Student: The target is a DUF4332 domain-containing protein from an unclassified Chloroflexota bacterium, possibly one domain of it: MEIVLELVKLSDLARLPGVMGIRARLYYAAGIDSVEKMAGSEPQALLRLTADFVGWTGFEGIPPLPKEVSSTIANARKLPKVVEW
The starting design is a 74-residue minibinder: MDKDEMIKLLVKIFDVTFKLKKAPEEEREKYEKELSSLVREALKRYKDNYEEFKSLDLEEILEKADKKERKYNQ

Folding the sequences together gives this model.
Amino acid sequence: MEIVLELVKLSDLARLPGVMGIRARLYYAAGIDSVEKMAGSEPQALLRLTADFVGWTGFEGIPPLPKEVSSTIANARKLPKVVEW
Amino acid sequence: MDKDEMIKLLVKIFDVTFKLKKAPEEEREKYEKELSSLVREALKRYKDNYEEFKSLDLEEILEKADKKERKYNQ
Repeated sequence: MEIVLELVKLSDLARLPGVMGIRARLYYAAGIDSVEKMAGSEPQALLRLTADFVGWTGFEGIPPLPKEVSSTIANARKLPKVVEW
Repeated sequence: MDKDEMIKLLVKIFDVTFKLKKAPEEEREKYEKELSSLVREALKRYKDNYEEFKSLDLEEILEKADKKERKYNQ
């Protein structure tokens, strides 16, 4: 386990509007651990992934709603690559 | 670098991230360069002294970062 790398990846995700704290950790734990991965996501697939993850694991919080998912992916596609690991 | 210095560096990375999220277009490049530099330093220091940093508390660092975000939004 690499705590420093995890925090760096969480900070990358936190560049996205509305993504910090529990939300960043949700995406990270579900396997979306970078802005680049978010940008490459298909909205309905990501919606399903996060809903299934929350249901399967009991992750704290409510899975993201459809509008949040599509907005977050669109925002990710606009962001430049800044953080490298 | 000791644990306290690494904690401050990681919190600073989040602080710069929050500033970048709210930065006007003309200020984005400077924060992006600062963020890139800070991340590069953190990862290099971690690689150079992994044993010192494997006991860091992820929750503690995220909470400190969250407090800075709330203060910045005031």
Where on the target does it sit?

Tutor: Mostly on a greasy helical face, with the target's Ile3, Val4, Leu7, Val8 and Leu10 at its heart. Charged residues lie around it: Glu2, Glu6, Arg15 and Arg25. The target's tail adds Val82, Val83 and Trp85. The binder covers this with helices 1, 2 and 4, plus a few contacts from helix 3 and a loop. Structures and outcomes here are all computed, not measured: each effect comes from comparing how a structure prediction model scores the interfaces. Each mutant starts from the best design so far and replaces it only if predicted to bind better.

Student: Take Leu58 to Lys, in helix 4. Is it predicted to make a weaker binder?

Tutor: No, a stronger one, so it becomes the best design so far. Leu58 lies against the target's Ile3, Glu6 and Leu7. Lys58 gives up Ile3, keeps the other two and adds a salt bridge with Glu6. Positive charge beside an acidic residue probably helps. Nearby, the binder's Asp66 takes over from its Glu59 in pairing with the target's Arg25, and Glu69 gains a hydrogen bond to the backbone of the target's Gly21.

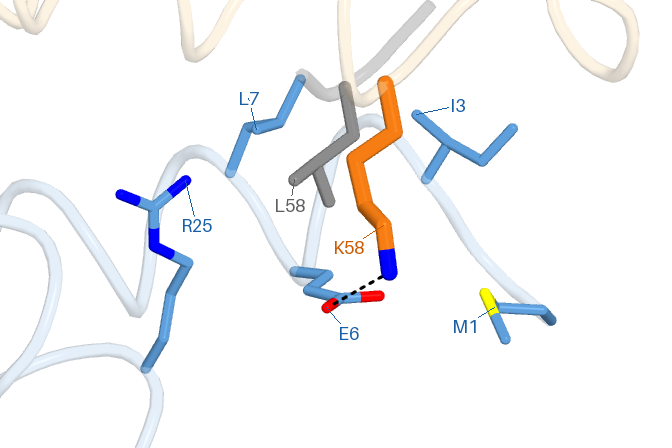
Leu58 to Lys, old side chain gray and new one orange, with target residues including Glu6, Leu7 and Arg25 in blue. Each close-up shows one of several predicted models, with close polar atoms joined by dashes; some don't hold up in repeat predictions, and the text doesn't count them.

Student: Next, Leu35 to Tyr in helix 2. Does that mutant retain less predicted affinity than the best design so far?

Tutor: Yes, it retains less, so Leu35 stays. Leu35 rests on the target's Val82. Tyr35 touches more: Ser11, Arg15, Val82 and Val83, with hydrogen bonds to Ser11 and to the backbone of Asp12. Yet the binder's Leu43 loses its contact with the target's Trp85. That loss may matter, but the contacts don't clearly explain the drop.

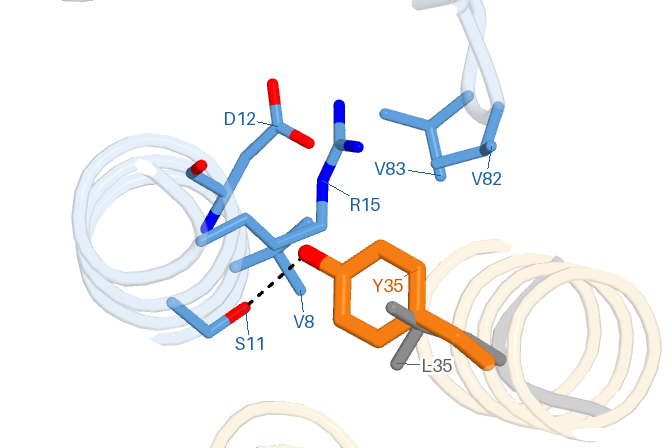
Leu35 to Tyr, with the target's Ser11, Asp12, Arg15, Val82 and Val83.

Student: Which direction does predicted binding move with Leu20 to Met and Leu35 to Ala together?

Tutor: Downward, so neither is kept. Met20, in helix 1, still lies against the target's Arg15, as Leu20 does. Ala35 only grazes Val82 and Val83. A small side chain probably covers too little there, though the pair isn't separated.

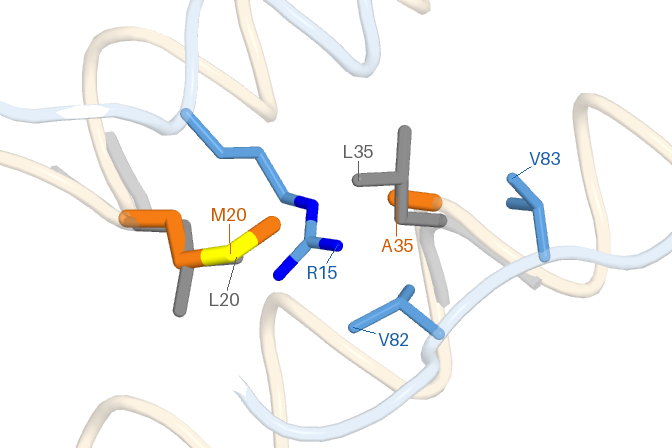
Leu20 to Met and Leu35 to Ala, with the target's Arg15, Val82 and Val83.

Student: Do Ser36 to Pro, Leu62 to Ala and Glu69 to Ile improve predicted complementarity with the target?

Tutor: No, binding worsens by a large margin, and the triple mutant is dropped. In helix 2, Pro36 still touches the target's Val82 but loses Ser36's hydrogen bond to its backbone. In helix 4, Ala62 gives up Leu7 and Leu10, and Ile69 keeps Met20 but not the hydrogen bond to the backbone of Gly21. Lost greasy cover and lost polar contacts could both contribute; nothing here says which dominates.

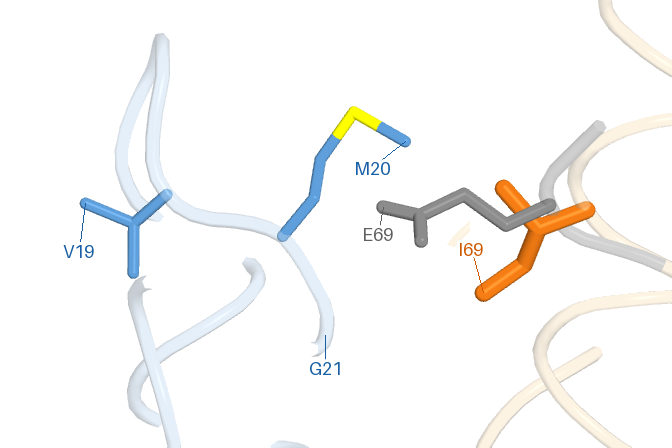
Glu69 to Ile, with the target's Val19, Met20 and Gly21.

Student: Now Ile13 to Val, Phe14 to Tyr and Glu63 to Lys. Is this predicted to be a weaker binder?

Tutor: No, a stronger one, and all three mutations carry forward. The visible change is at position 14 in helix 1. Phe14 lies against the target's Leu7, Leu10 and Ser11; Tyr14 keeps Ser11 and hydrogen-bonds to the backbone of Leu7. Val13 brushes Ser11 much as Ile13 does, and position 63 has no steady target contact either way. The new hydrogen bond may help, but the gain belongs to the trio.

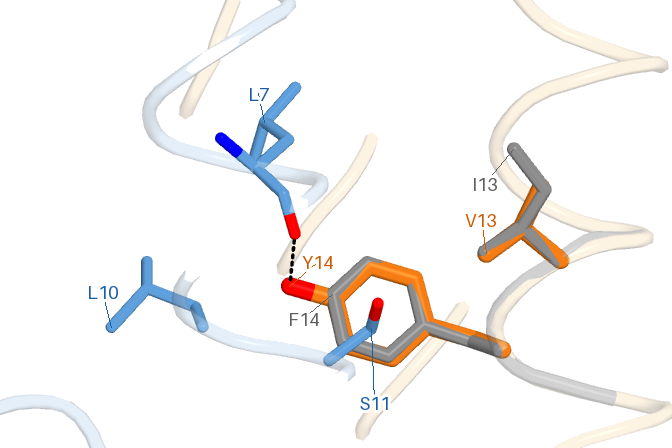
Ile13 to Val and Phe14 to Tyr, with the target's Leu7, Leu10 and Ser11.

Student: With Tyr14 in place, does Leu35 to Tyr still retain less predicted affinity?

Tutor: Yes, it retains less, and Leu35 stays. Tyr35 again adds hydrogen bonds to the target's Ser11 and the backbone of Asp12, and it touches Val83 as well as Val82. Leu43 again loses Trp85. The extra polar contacts evidently don't pay for the swap, for reasons the contacts leave open.

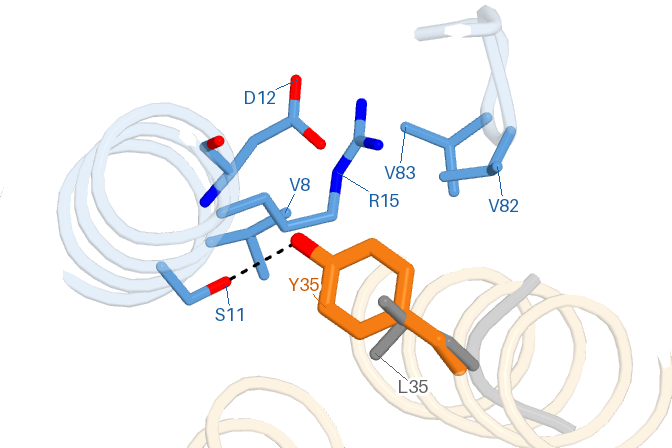
Leu35 to Tyr in the updated design, with the target's Ser11, Asp12, Val82 and Val83.

Student: Which way does predicted binding go with Asp66 to His, in helix 4?

Tutor: Sharply downward, so Asp66 remains. Asp66 forms a salt bridge with the target's Arg25; His66 loses it and rests on Gly21 instead. The binder's Lys58 also ends up close to Arg25, like charge near like charge. Losing the negative charge is the likeliest reason, since this mutation is made alone.

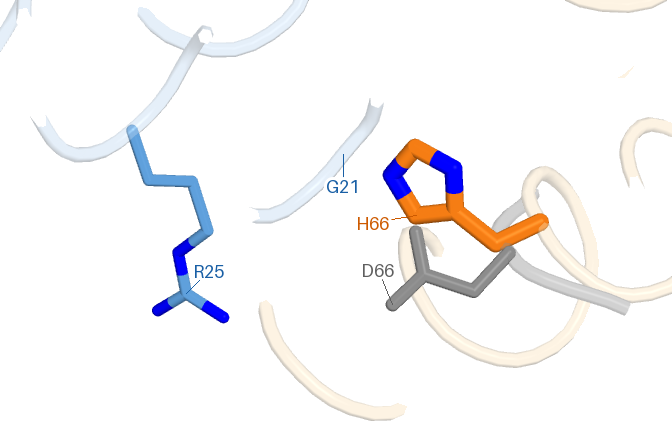
Asp66 to His, with the target's Gly21 and Arg25.

Student: Do Leu35 to Tyr and Tyr46 to Asn together improve the predicted fit?

Tutor: No, binding is about unchanged, so neither is adopted. Tyr35 makes its familiar hydrogen bonds. Tyr46, also in helix 2, lies against the target's Glu2 and Val4; Asn46 keeps Val4 and hydrogen-bonds to Glu2. Since Tyr35 alone is predicted to hurt in this same design, Asn46 may be offsetting it.

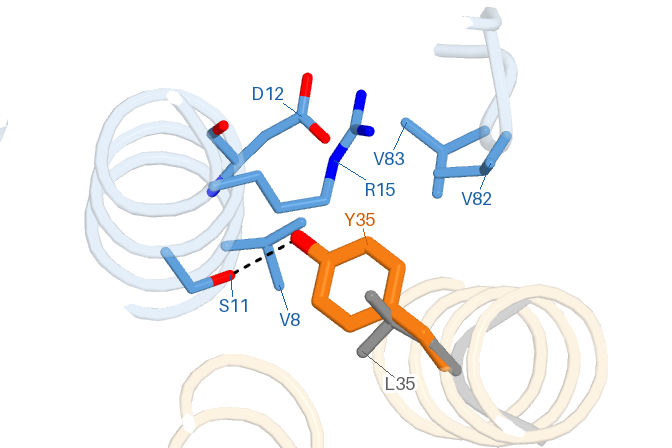
Leu35 to Tyr, from the mutant that also carries Tyr46 to Asn, with the target's Ser11, Asp12, Arg15 and Val82.

Student: Does Leu10 to Met, in helix 1, make a weaker binder by prediction?

Tutor: No, binding is about the same, and Leu10 stays. Leu10 rests on the target's Val4; Met10 touches Val4 and Leu7. Both side chains are greasy and similar in size, which probably explains the tolerance.

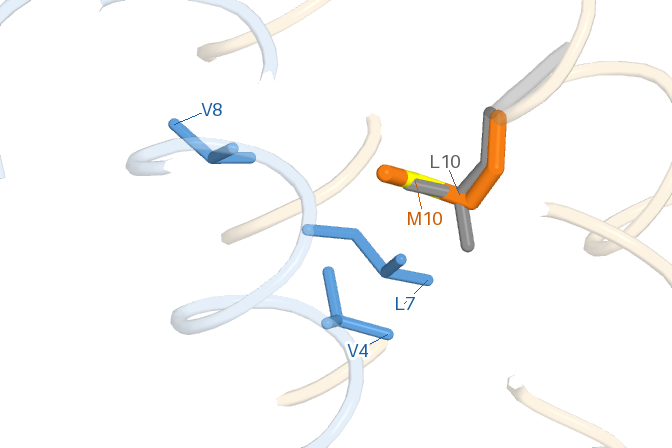
Leu10 to Met, with the target's Val4, Leu7 and Val8.

Student: And Leu10 to Ile with Tyr14 to Gln: less predicted affinity than the best design so far?

Tutor: No, about the same, so the design doesn't change. Ile10 reaches Val4 and Leu7 of the target. Gln14 loses the hydrogen bond to the backbone of Leu7 and only brushes Ser11. Elsewhere, the binder's Thr17 gains a hydrogen bond to Ser11 and its Leu62 a contact with Leu10. Those gains may balance the loss.

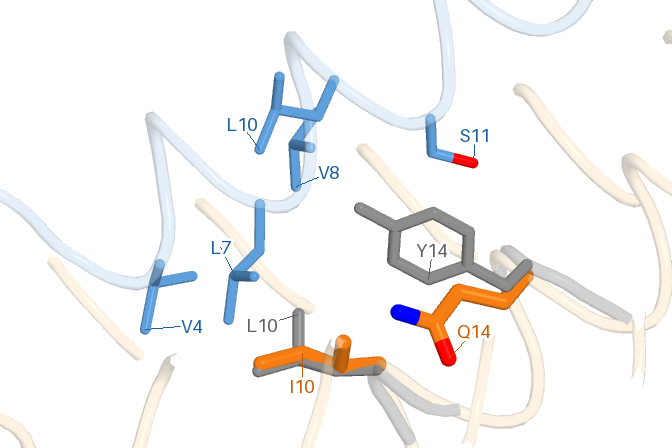
Leu10 to Ile and Tyr14 to Gln, with the target's Val4, Leu7, Leu10 and Ser11.

Student: Which direction does predicted binding move with Leu35 to Tyr, Glu69 to Lys and Asn73 to Met?

Tutor: Far downward, and all three are dropped. Lys69 keeps the target's Met20 but loses the hydrogen bond to the backbone of Gly21. Met73, near the end of helix 4, loses Met20 altogether. Asp66 gives up Arg25, although Glu59 picks it up. Tyr35 is already predicted to hurt alone, but the fall here is larger; a positive charge at 69 may add to it.

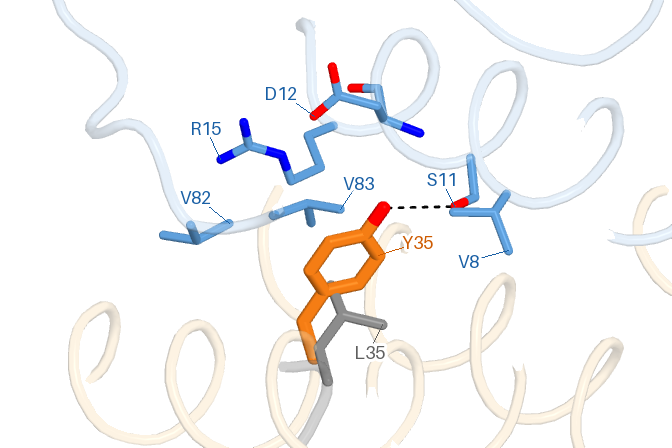
Leu35 to Tyr, from the triple mutant, with the target's Ser11, Asp12, Arg15, Val82 and Val83.

Student: Would Tyr50 to Arg and Asp66 to Val improve the predicted interface?

Tutor: No, binding worsens greatly, so both are rejected. Tyr50, in helix 3, has no steady contact in this design, and Arg50 just skims the target's Glu2. Val66 touches nothing steadily, and uncharged, it can't pair with Arg25. Glu59 takes up that salt bridge, evidently without rescuing the mutant. The pair isn't separated, but the result agrees with Asp66 to His.

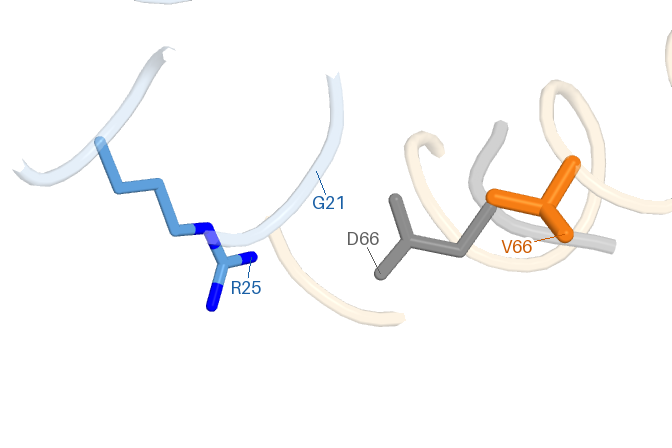
Asp66 to Val, with the target's Gly21 and Arg25.

Student: Consider Leu10 to Tyr, Leu43 to Ile and Glu69 to Asp. A weaker binder, by prediction?

Tutor: Yes, much weaker, and none is kept. The whole binder shifts on the target. Tyr10 swaps Val4 for Leu7, and Ile43 loses Leu5 and Trp85 while gaining Val83. Asp69 keeps Met20 and the hydrogen bond to the backbone of Gly21, and even adds Ile22. Tyr14 moves off Leu7 and Ser11. With three mutations and a moved pose, no single cause can be named.

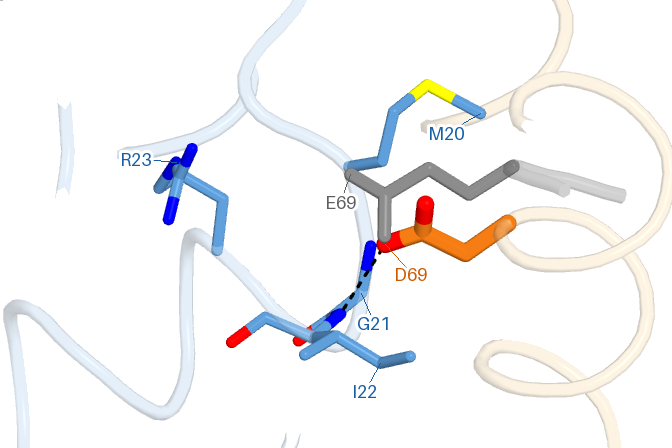
Glu69 to Asp, the old binder laid onto the new pose, with the target's Met20, Gly21, Ile22 and Arg23.

Student: Does the mutant with Thr17 to Val and Tyr46 to Asn retain less predicted affinity?

Tutor: No, it holds more, and both mutations carry forward. In helix 1, Thr17 touches the target's Arg15; Val17 reaches Ser11, Ala14 and Arg15. Asn46 again trades the broader contact of Tyr46 for a hydrogen bond to Glu2, keeping Val4. Tyr14 loses its hydrogen bond to the backbone of Leu7, evidently a bearable cost. More greasy contact at 17 and a polar partner for Glu2 are both plausible reasons, but they arrive together.

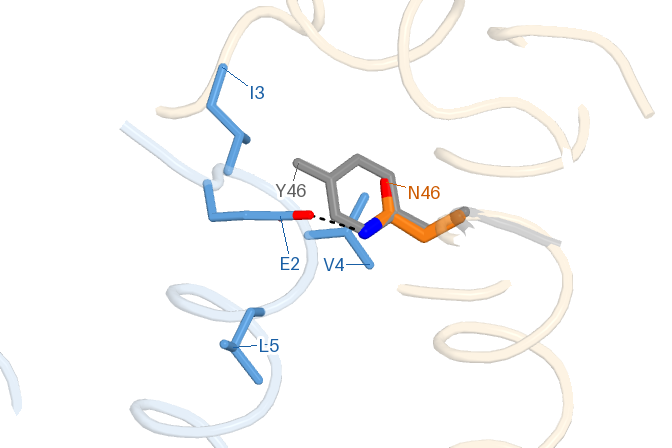
Tyr46 to Asn, with the target's Glu2, Ile3, Val4 and Leu5.

Student: Which direction does predicted binding take with Tyr14 to Phe and Tyr50 to Pro?

Tutor: Downward, so both tyrosines stay. Phe14 recovers the target's Leu7 and Leu10 alongside Ser11, which looks like a gain. Pro50 is left just grazing Glu2, where Tyr50 now makes a firm contact. The smaller side chain at 50 may be the trouble, but the pair isn't split.

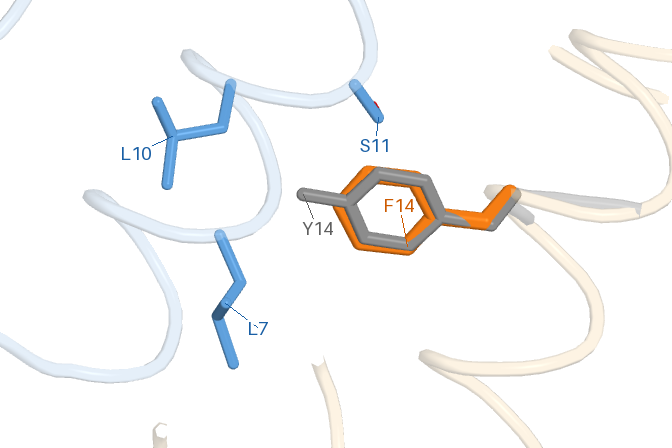
Tyr14 to Phe, with the target's Leu7, Leu10 and Ser11.

Student: Do Asn46 to Phe and Asp66 to Glu improve predicted complementarity?

Tutor: No, binding worsens by a wide margin, and neither is adopted. Phe46 keeps the target's Val4 but can't hydrogen-bond to Glu2 through its side chain. Glu66 has the same charge as Asp66 but is longer, and it merely grazes Arg25 while Glu59 takes the salt bridge. Charge alone may not be enough at 66; size may count too.

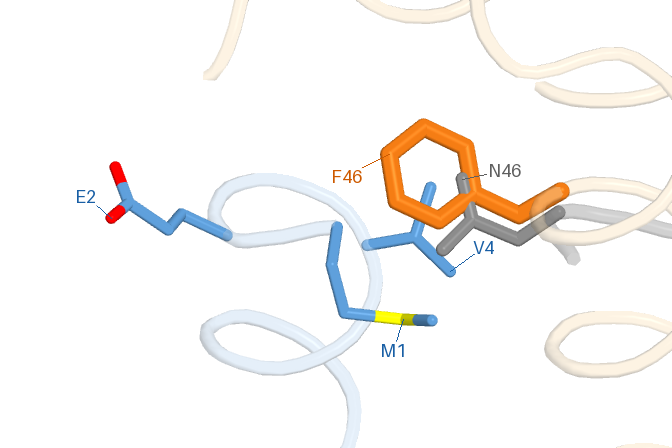
Asn46 to Phe, with the target's Met1, Glu2 and Val4.

Student: What about Lys58 to Arg with Ile61 to Met: a weaker binder, by prediction?

Tutor: Yes, weaker, so Lys58 and Ile61 stay. Arg58 keeps the salt bridge with the target's Glu6 but loses Leu7. Met61 still rests on Leu7, while the neighboring Leu62 lets go of it. Thinner cover over Leu7 is a possible reason, with the blame unassigned.

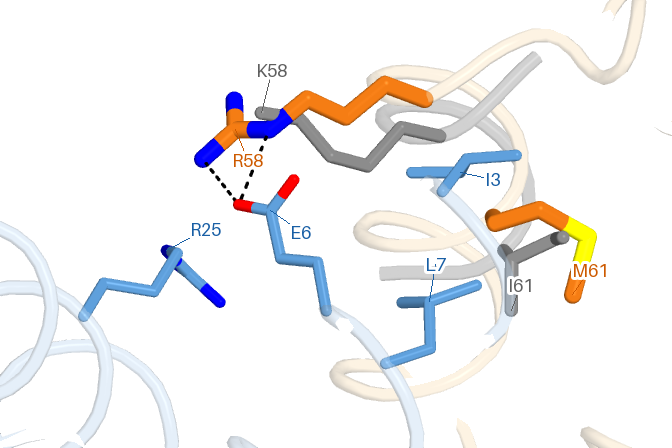
Lys58 to Arg and Ile61 to Met, with the target's Ile3, Glu6, Leu7 and Arg25.

Student: Does Asn46 to Leu with Asp66 to Tyr retain less predicted affinity?

Tutor: Yes, it retains less, and both are dropped. Leu46 keeps Val4 but loses the hydrogen bond to Glu2. Tyr66 gains Met20 and a hydrogen bond to the backbone of Gly21, which Glu69 gives up, but the salt bridge with Arg25 is gone. Those new contacts apparently don't replace the lost polar ones.

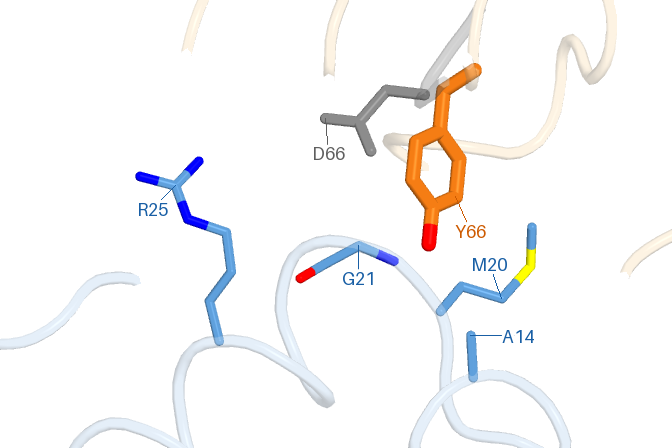
Asp66 to Tyr, with the target's Ala14, Met20, Gly21 and Arg25.

Student: Which direction does predicted binding move with Glu69 to Lys alone?

Tutor: Far downward, so Glu69 stays. Lys69 keeps the target's Met20 but loses the hydrogen bond to the backbone of Gly21. Asp66 loses its salt bridge with Arg25, and Lys58 sits close to that same arginine. Another positive charge in this neighborhood is probably unwelcome.

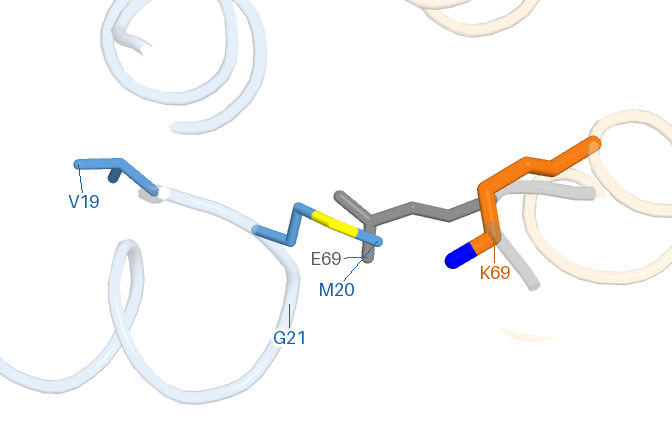
Glu69 to Lys, with the target's Val19, Met20 and Gly21.

Student: So which design ends up best?

Tutor: The one with Val17 and Asn46 added to Val13, Tyr14, Lys58 and Lys63. It is predicted to bind far better than the start, though whether it really binds is unknown. Its sequence is: MDKDEMIKLLVKVYDVVFKLKKAPEEEREKYEKELSSLVREALKRNKDNYEEFKSLDKEEILKKADKKERKYNQ

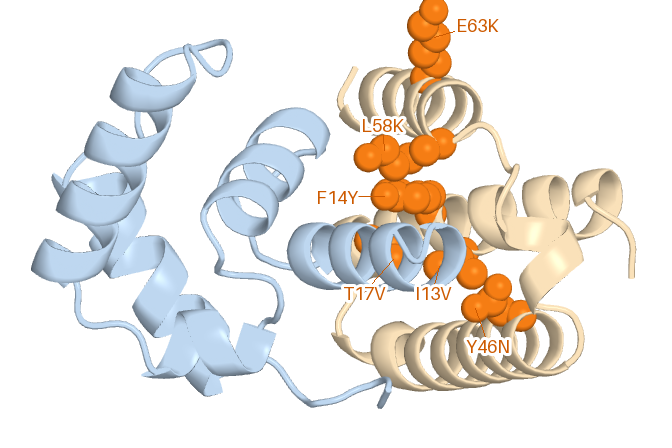
The whole final complex, target pale blue and binder pale orange, with side chains that differ from the start as orange spheres.

Student: What does this target want from a binder?

Tutor: The predictions favor matched charge on helix 4. Lys58 suits the target's Glu6. Asp66 suits Arg25: His alone is predicted to be far worse, and Val, Glu and Tyr all sit in losing combinations. Glu69 suits the backbone of Gly21: Lys alone does badly, and Ile and Asp appear only in losing groups. So avoid adding positive charge near Arg25.

Student: And the greasy parts?

Tutor: Leu35 is favored against Val82: Tyr alone is predicted to hurt twice, despite extra contacts, and Ala loses alongside Met20. Position 10 wants a greasy side chain and accepts Met, with Ile also tolerated beside Gln14. Leu62, Leu43 and Ile61 cover Leu7 and Trp85 between them, but their changes are tested only in company.

Student: What stays uncertain?

Tutor: Val17 and Asn46 win together, so their shares are unknown, though Phe and Leu at 46 lose alongside changes at 66. Position 14 is open too: Tyr arrives in a winning trio, Gln in an even pair and Phe in a losing one. The broad lesson is to keep greasy side chains over the target's helical face and tail, put the right charge opposite Glu6 and Arg25, and not assume that more contacts mean stronger predicted binding.